User: A loop arginine stands out at this site, held between a tryptophan and an aspartate of the antibody. The target is the curli production assembly/transport component CsgE from Flavobacterium, and the binder is an Fv.

Target: MRGIITDDTKTKMGKDFYDRYYYKYNDIGINADKIVTIGEEYSFARNTAITVSIDNEVIYEFLARPDDEFLDAVAEESVNATFTYLKEKEKERKYFTQY

Starting design: VH: QVQLVQSGAEVKKPGASVKVSCKASGYTFTWYYINWVRQAPGQGLEWMGWIDAFDGDTDYAQKVQGRVTMTADTSTSTAYMDLRSLRSDDTAVYYCARDNLTSVFPTMVVWGQGTTVTVSS VL: DIVMTQTPLSLSVTPGQPASISCKSSQSLQYSERHRLLYWYLQKPGQPPQLLIYEASNRASGVPDRFSGSGSGTDFTLKISRVEAEDVGIYYCMQSRQSPYTFGQGTKVEIK

Predicted structure:
């Protein structure tokens, strides 16, 4: 019943974030029909930007750091951003009364 | 809450050095870059560089390259900017500034109060 | 270095009236399809700068919705829909598309 989370990361740090996101996403019990994609973009020479996307829309992004507390914080924030996004999309469907 | 508190005003002679401190509190110091920006009297803002508090990596504006050293002491959560071979046109207010957590690019959200450095003969 | 040019350099505005500030860069500030590396700061008298707008059009936390940013490429605009007394100060645009990061000359906004 849980949604699918796709791992498009390329680095160890990206995969570490994916693992944390995955556990927090499932722990919250989000029930969605959307596919969430965890990806990476090259931002600066030494840093990777990690993205969380739904329907090809980036809903959360940050510069990754190899710090466990940091990765836990952004994983929690990004799961909350996912929840907020999905609630707003469901609210839009309810209020779009068609003819 | 999140604060950057800078050291006090300095008066220096040409050729001297100055080291400005920027004490961070209310957040995890090593997660963020610290930028340094200065403002000469009656003038605009000039970016000097940043330091990554995580590993000490830096990027300096070419105009001050070779005269500036930026450092970070993680045990005291304090960033430092050391400017050497001072000239009269280094007279300015010097600011430190920190990014947001989720900024992908520099946004300089939290600023210190500024440190006035006067270079006069 | 990317040169940032603001116009006007000074504005005198009647309270409650709109204001508009232009910022032009010597090179495109587009980093990707999603990132325009242009920022707006306000420096009130005797204070450090404060962030108003990040990435061209996003209001920073706590910034009133009367402030809006727009633009792309090399041409950017900050608008204040209704100028209030607390909006007095010097407005700067800044780019982070390449090092060194550079600011516009500033636009001084005063109440008339």
């Amino acid at each position: 019943m849980r949604g699918i989370i796709t791992d498009d990361t390329k680095t160890k740090m990206g995969k570490d974030f994916y693992d944390r996101y995955y556990y927090k996403y499932n722990d919250i019990g989000i029930n969605a029909d959307k596919i969430v994609t965890i990806g990476e973009e090259y931002s600066f020479a030494r840093n990777t930007a990690i993205t969380v996307s739904i329907d090809n829309e980036v809903i959360y992004e940050f510069l990754a750091r190899p710090d466990d507390e940091f990765l836990d914080a952004v994983a929690e924030e990004s799961v909350n951003a996912t929840f907020t996004y999905l609630k707003e999309k469901e609210k839009e469907r309810k209020y779009f009364t068609q003819y | 809450q999140v604060q950057l508190v800078q050291s006090g005003a300095e008066v220096k002679k040409p050729g001297a050095s100055v080291k400005v401190s920027c004490k961070a509190s209310g957040y995890t110091f090593t997660w963020y870059y610290i930028n340094w920006v200065r403002q000469a009297p009656g003038q605009g803002l000039e970016w000097m560089g940043w330091i990554d508090a995580f590993d000490g990596d830096t990027d300096y504006a070419q105009k001050v390259q070779g005269r500036v050293t930026m450092t970070a002491d993680t045990s005291t959560s304090t960033a430092y900017m050391d400017l050497r071979s001072l000239r009269s046109d280094d007279t300015a207010v010097y600011y430190c500034a920190r990014d947001n957590l989720t900024s992908v690019f520099p946004t300089m959200v939290v600023w210190g109060q500024g440190t006035t450095v006067t270079v006069s003969s | 270095d990317i040169v940032m040019t603001q116009t006007p350099l000074s504005l005198s505005v009647t309270p409650g009236q709109p204001a508009s500030i232009s910022c032009k860069s010597s090179q495109s500030l587009q980093y990707s399809e999603r990132h325009r590396l242009l920022y707006w700061y306000l420096q009130k008298p005797g204070q450090p700068p404060q962030l108003l707008i990040y990435e061209a059009s996003n209001r920073a936390s706590g910034v009133p919705d009367r402030f809006s940013g727009s633009g792309s490429g090399t041409d950017f605009t900050l608008k204040i829909s209704r100028v209030e007394a607390e909006d007095v100060g010097i407005y700067y645009c800044m780019q982070s598309r390449q090092s060194p990061y550079t600011f516009g000359q500033g636009t001084k906004v005063e109440i008339k």

How should I read the results?

Expert: Structures and outcomes alike are model predictions, so experiments might show something different. Numbering runs sequentially along each chain, with no antibody scheme. Each mutant is built on and compared with the working design, the best so far.

User: Heavy-chain Trp31 in CDR-H1 hydrogen-bonds to target Asp67 and, through its backbone, to Arg65. It also lies against the target's helical Glu69, Phe70 and Ala73. What does W31F do?

Expert: Predicted binding is weaker, and the mutant has no reliable placement on the target. Phenylalanine is smaller and lacks the indole NH, so it probably gives up both helix coverage and the Asp67 bond.

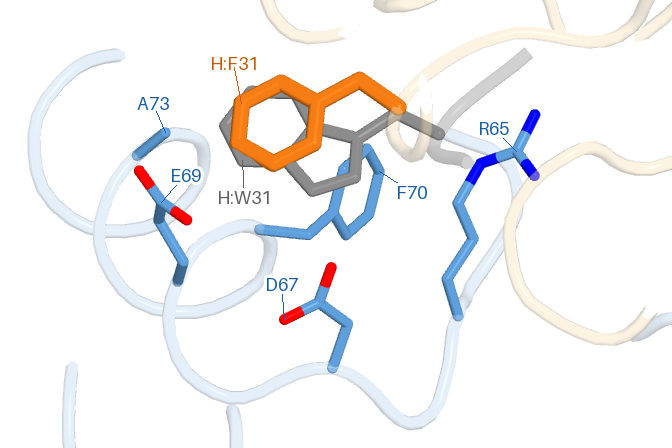
Heavy-chain W31F, old side chain gray and new orange, with target Arg65, Asp67, Glu69, Phe70 and Ala73 in blue. The close-ups each come from a single predicted structure, whose polar contacts are dashed; the text follows the consensus of the predictions, so the two can differ.

User: What about heavy-chain W31N+D57N with light-chain R34L? Besides the tryptophan's contacts, heavy-chain Asp57 pairs with target Arg46, and light-chain Arg34 forms salt bridges with target Glu41 and Glu61 while touching Val58.

Expert: The calculation disfavors it, leaving its contacts uncertain. The indole and both charges disappear together, so no single edit can be blamed.

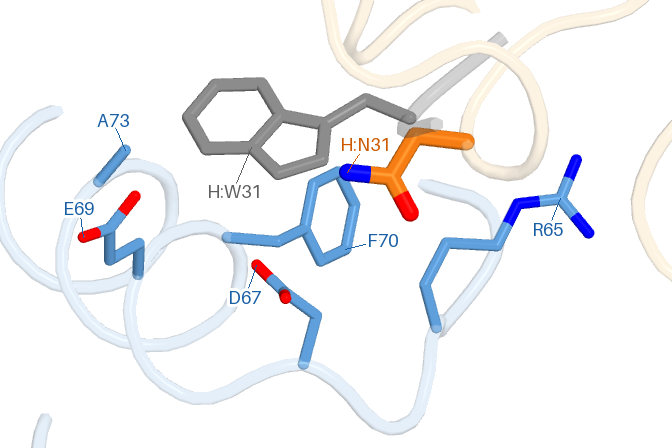
Heavy-chain W31N beside target Arg65, Asp67 and Phe70.

User: And heavy-chain W31H alone, at that spot beside target Asp67?

Expert: It is predicted to bind worse, with no dependable pose. Histidine can donate a hydrogen bond, which suggests that a ring NH is insufficient without tryptophan's reach and breadth.

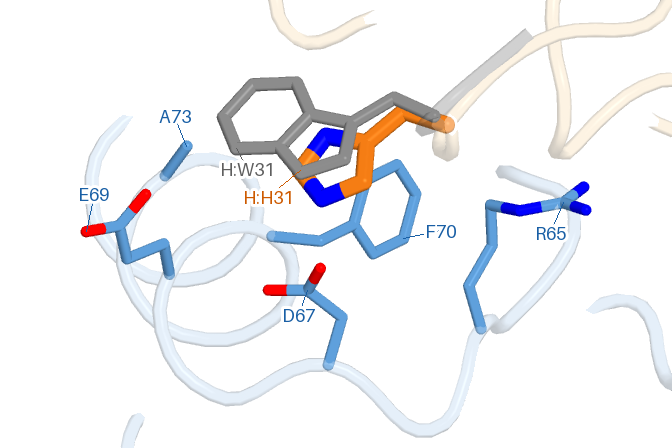
Heavy-chain W31H laid onto the earlier pose, near target Asp67, Glu69 and Phe70.

User: Heavy-chain Val104 in CDR-H3 nestles against the target's strand residues Ala49, Glu61 and Phe62. How does V104M fare?

Expert: Predicted binding is weaker, and where methionine settles is unclear. A long, flexible side chain may fit this space less well than compact valine.

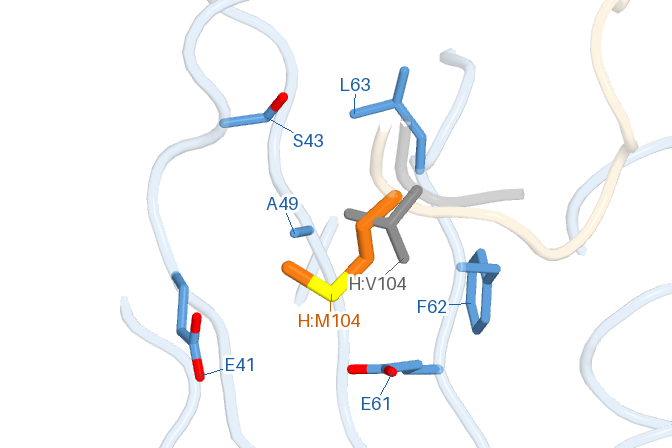
Heavy-chain V104M among target Ala49, Glu61 and Phe62.

User: What if heavy-chain W31V puts valine where the indole meets the target helix?

Expert: This mutant is disfavored by the calculation and cannot be placed with confidence. Valine is hydrophobic, but likely too short to cover the helix, and its side chain cannot hydrogen-bond.

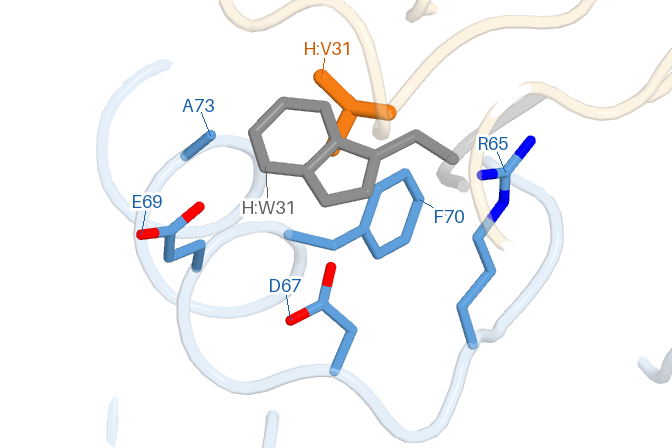
Heavy-chain W31V facing target Glu69, Phe70 and Ala73.

User: Heavy-chain Leu101 in CDR-H3 rests on target Phe70. What happens with L101I?

Expert: Predicted binding is about the same, and the working design keeps leucine. Isoleucine still meets target Phe70, so this contact seems to tolerate different branching.

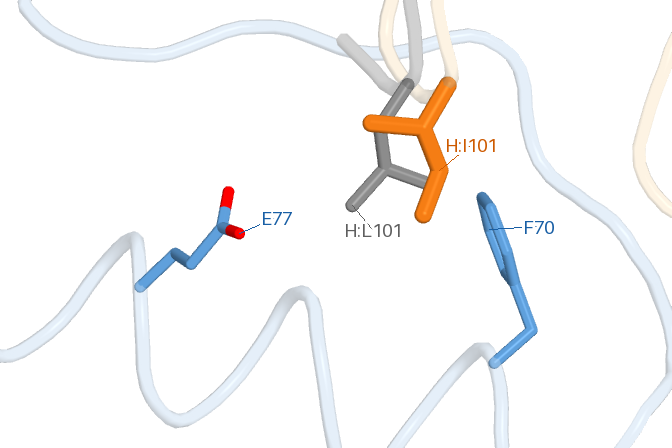
Heavy-chain L101I with target Phe70 and Glu77.

User: How about heavy-chain W31Y+V104W with light-chain R34H? The old residues contact the target's helix, Ala49 patch and glutamate pair, respectively.

Expert: It is predicted to bind worse, and no clear arrangement emerges. Tryptophan may crowd the valine's space, tyrosine may mimic the indole poorly, and mostly neutral histidine is a doubtful partner for glutamates. These effects cannot be separated.

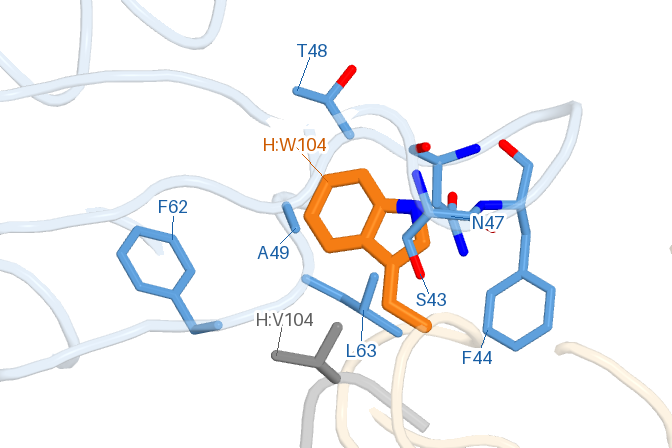
Heavy-chain V104W laid onto the earlier pose, near target Phe44, Ala49 and Phe62.

User: Consider heavy-chain T30I+L101I with light-chain Y101H. The threonine grazes target Arg65 and Asp67, the leucine meets target Phe70, and the CDR-L3 tyrosine brushes target Phe44.

Expert: Predicted binding is weaker, with the new contacts unresolved. Since L101I alone is neutral, the cost probably comes from the other edits or the combination. Their faint original contacts do not explain it.

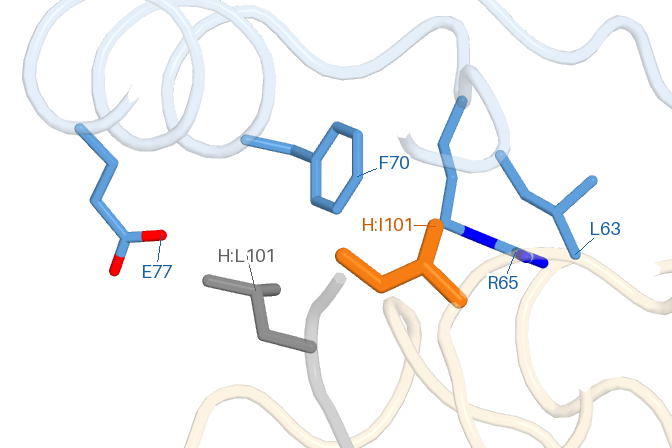
Heavy-chain L101I laid onto the earlier pose, with target Leu63, Arg65 and Phe70.

User: What of heavy-chain T102F with light-chain R34F+H35Y? The CDR-H3 threonine touches target Tyr60. In CDR-L1, the arginine pairs with both target glutamates and the histidine hydrogen-bonds to target Glu61.

Expert: The calculation disfavors this mutant and offers no trustworthy pose. Aromatic rings plausibly serve the acidic patch poorly, though bulk at heavy-chain position 102 could also matter.

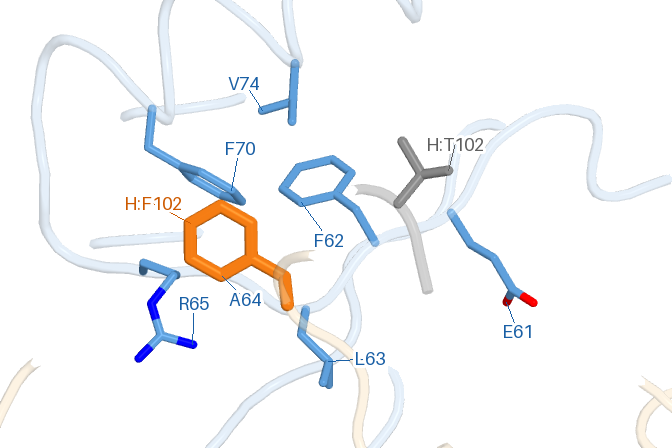
Heavy-chain T102F laid onto the earlier pose, near target Phe62, Phe70 and Val74.

User: And heavy-chain W31Y+T102H with light-chain Y101F, where the old residues meet the target's helix, Tyr60 and, lightly, Phe44?

Expert: It is predicted to bind worse, and its geometry is uncertain. Losing the indole could suffice, judging by the single edits there, but the others may contribute.

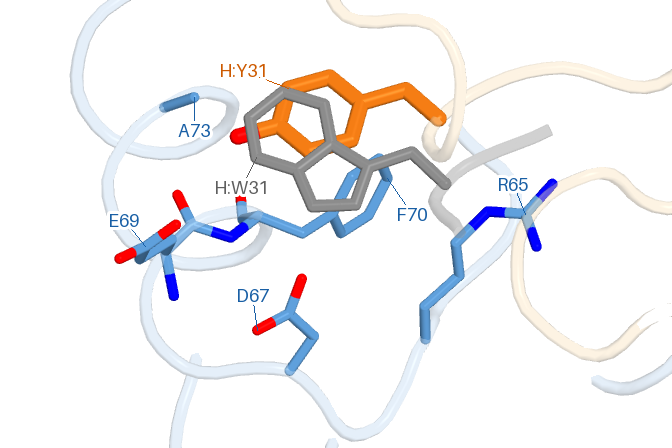
Heavy-chain W31Y beside target Arg65, Asp67 and Phe70.

User: Take heavy-chain D52Q+T102I with light-chain Y31N. The CDR-H2 aspartate forms a salt bridge with target Arg65, the threonine touches target Tyr60, and the CDR-L1 tyrosine hydrogen-bonds to the backbone of target Tyr42.

Expert: Predicted binding is weaker, without a settled pose. Neutral glutamine cannot keep the salt bridge, and asparagine may fall short of the target strand, although neither edit is isolated.

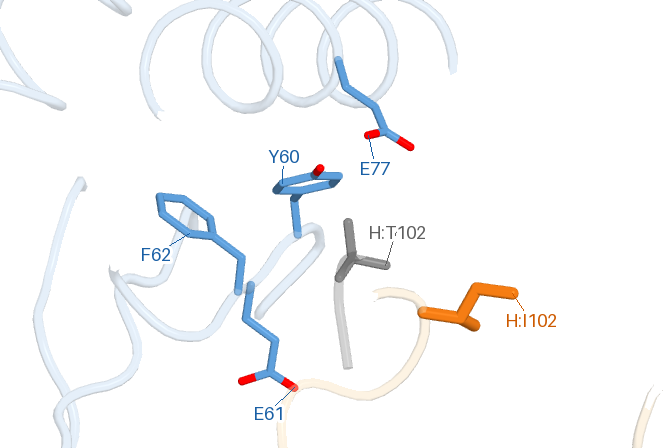
Heavy-chain T102I with target Tyr60, Glu61 and Phe62.

User: Heavy-chain Tyr33 in CDR-H1 hydrogen-bonds to target Asn47. What does Y33F do?

Expert: Predicted binding is stronger, and Y33F enters the working design. The hydrogen bond is gone, and the ring now lies against target Leu63 and Arg65. Nonpolar contact with leucine and the arginine's hydrocarbon stem apparently outweighs that bond.

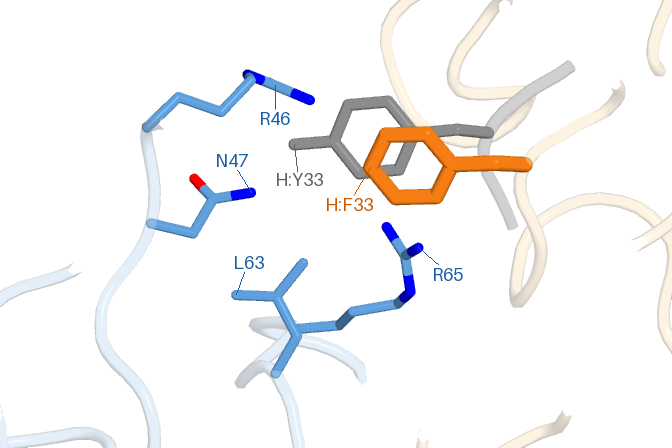
Heavy-chain Y33F among target Asn47, Leu63 and Arg65.

User: In CDR-H2, heavy-chain Phe54 rests on target Pro66, and heavy-chain Asp57 pairs with target Arg46. What about F54Y+D57L?

Expert: The calculation favors it, and both edits carry forward. Tyrosine keeps the contact with target Pro66 and adds a hydrogen bond to its backbone. Leucine loses the salt bridge and only skims target Ala45, while the backbone of heavy-chain Val104 gains a hydrogen bond to target Ser43. The new bonds may repay the lost charge pair, but neither edit can be credited alone.

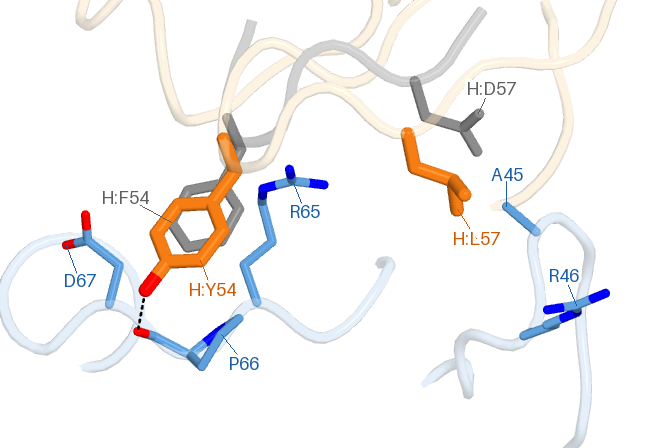
Heavy-chain F54Y+D57L with target Ala45, Arg46 and Pro66.

User: How does heavy-chain F33E+L101Y+T102I fare? The phenylalanine now contacts target Phe44, Ala45, Leu63 and Arg65, the leucine meets target Phe70 and Val74, and the threonine touches target Tyr60.

Expert: It is predicted to bind far worse, so the working design stays. No reliable structure shows why. Placing glutamate against a largely nonpolar patch is probably costly even near an arginine, and tyrosine may crowd the helix, but the individual costs are unknown.

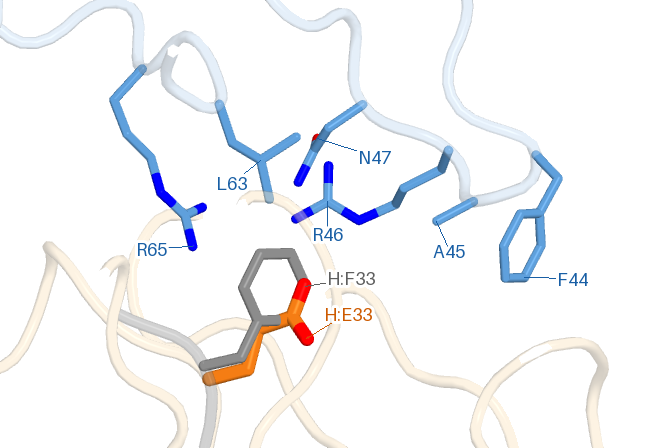
Heavy-chain F33E among target Phe44, Ala45, Leu63 and Arg65.

User: What about heavy-chain D99N+P106I with light-chain Y31F? In CDR-H3, the aspartate has no steady target contact and the proline sits against target Phe44. The tyrosine bonds to the backbone of target Tyr42.

Expert: This mutant is predicted to bind better and becomes the working design. Asparagine just reaches target Leu63, isoleucine keeps the contact with target Phe44, and phenylalanine leans on target Tyr42 without the hydrogen bond. Heavy-chain Leu101 gains a backbone-to-backbone hydrogen bond with target Leu63 and contact with Arg65, but leaves Val74. Heavy-chain Trp31 loses touch with target Ala73. Replacing a charge and a rigid proline may let CDR-H3 settle along the target strand, though each edit's share is unknown.

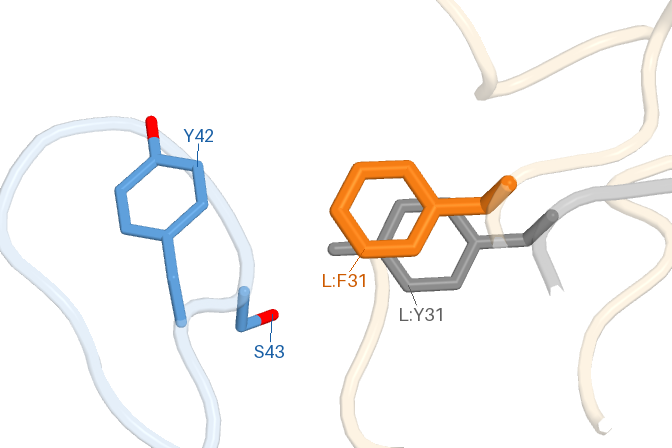
Light-chain Y31F beside target Tyr42 and Ser43.

User: Which design is best overall?

Expert: The one with heavy-chain Y33F+F54Y+D57L+D99N+P106I and light-chain Y31F. Its predicted binding is far stronger than the starting design's, and its interface is modelled with confidence.

Final design: VH: QVQLVQSGAEVKKPGASVKVSCKASGYTFTWYFINWVRQAPGQGLEWMGWIDAYDGLTDYAQKVQGRVTMTADTSTSTAYMDLRSLRSDDTAVYYCARNNLTSVFITMVVWGQGTTVTVSS VL: DIVMTQTPLSLSVTPGQPASISCKSSQSLQFSERHRLLYWYLQKPGQPPQLLIYEASNRASGVPDRFSGSGSGTDFTLKISRVEAEDVGIYYCMQSRQSPYTFGQGTKVEIK

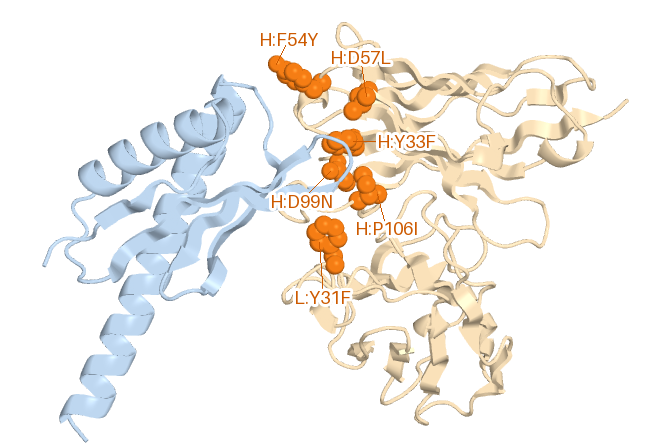
The final complex, target pale blue and binder pale orange, with side chains that differ from the start as orange spheres.

User: So what does this target want from a binder?

Expert: The predictions favor tryptophan at heavy-chain 31, against target Asp67, Glu69 and Phe70, and compact valine at heavy-chain 104, over target Ala49. They prefer phenylalanine to tyrosine at heavy-chain 33, beside target Leu63 and Arg65. Leucine or isoleucine suits heavy-chain 101, next to target Phe70.

From grouped edits, they also favor heavy-chain Tyr54 at target Pro66, heavy-chain Ile106 at target Phe44 and light-chain Phe31 at target Tyr42, with CDR-H3 backbone bonds to the target strands. The best design retains its charge pairing of heavy-chain Asp52 with target Arg65, heavy-chain Asp55 with target Arg46, and light-chain Arg34 with target Glu41 and Glu61.

The predictions argue against shrinking heavy-chain Trp31 or enlarging heavy-chain Val104. Less certainly, because those edits come only in combinations, they discourage a negative charge at heavy-chain 33, more bulk at heavy-chain 102, and neutralizing heavy-chain Asp52 or light-chain Arg34.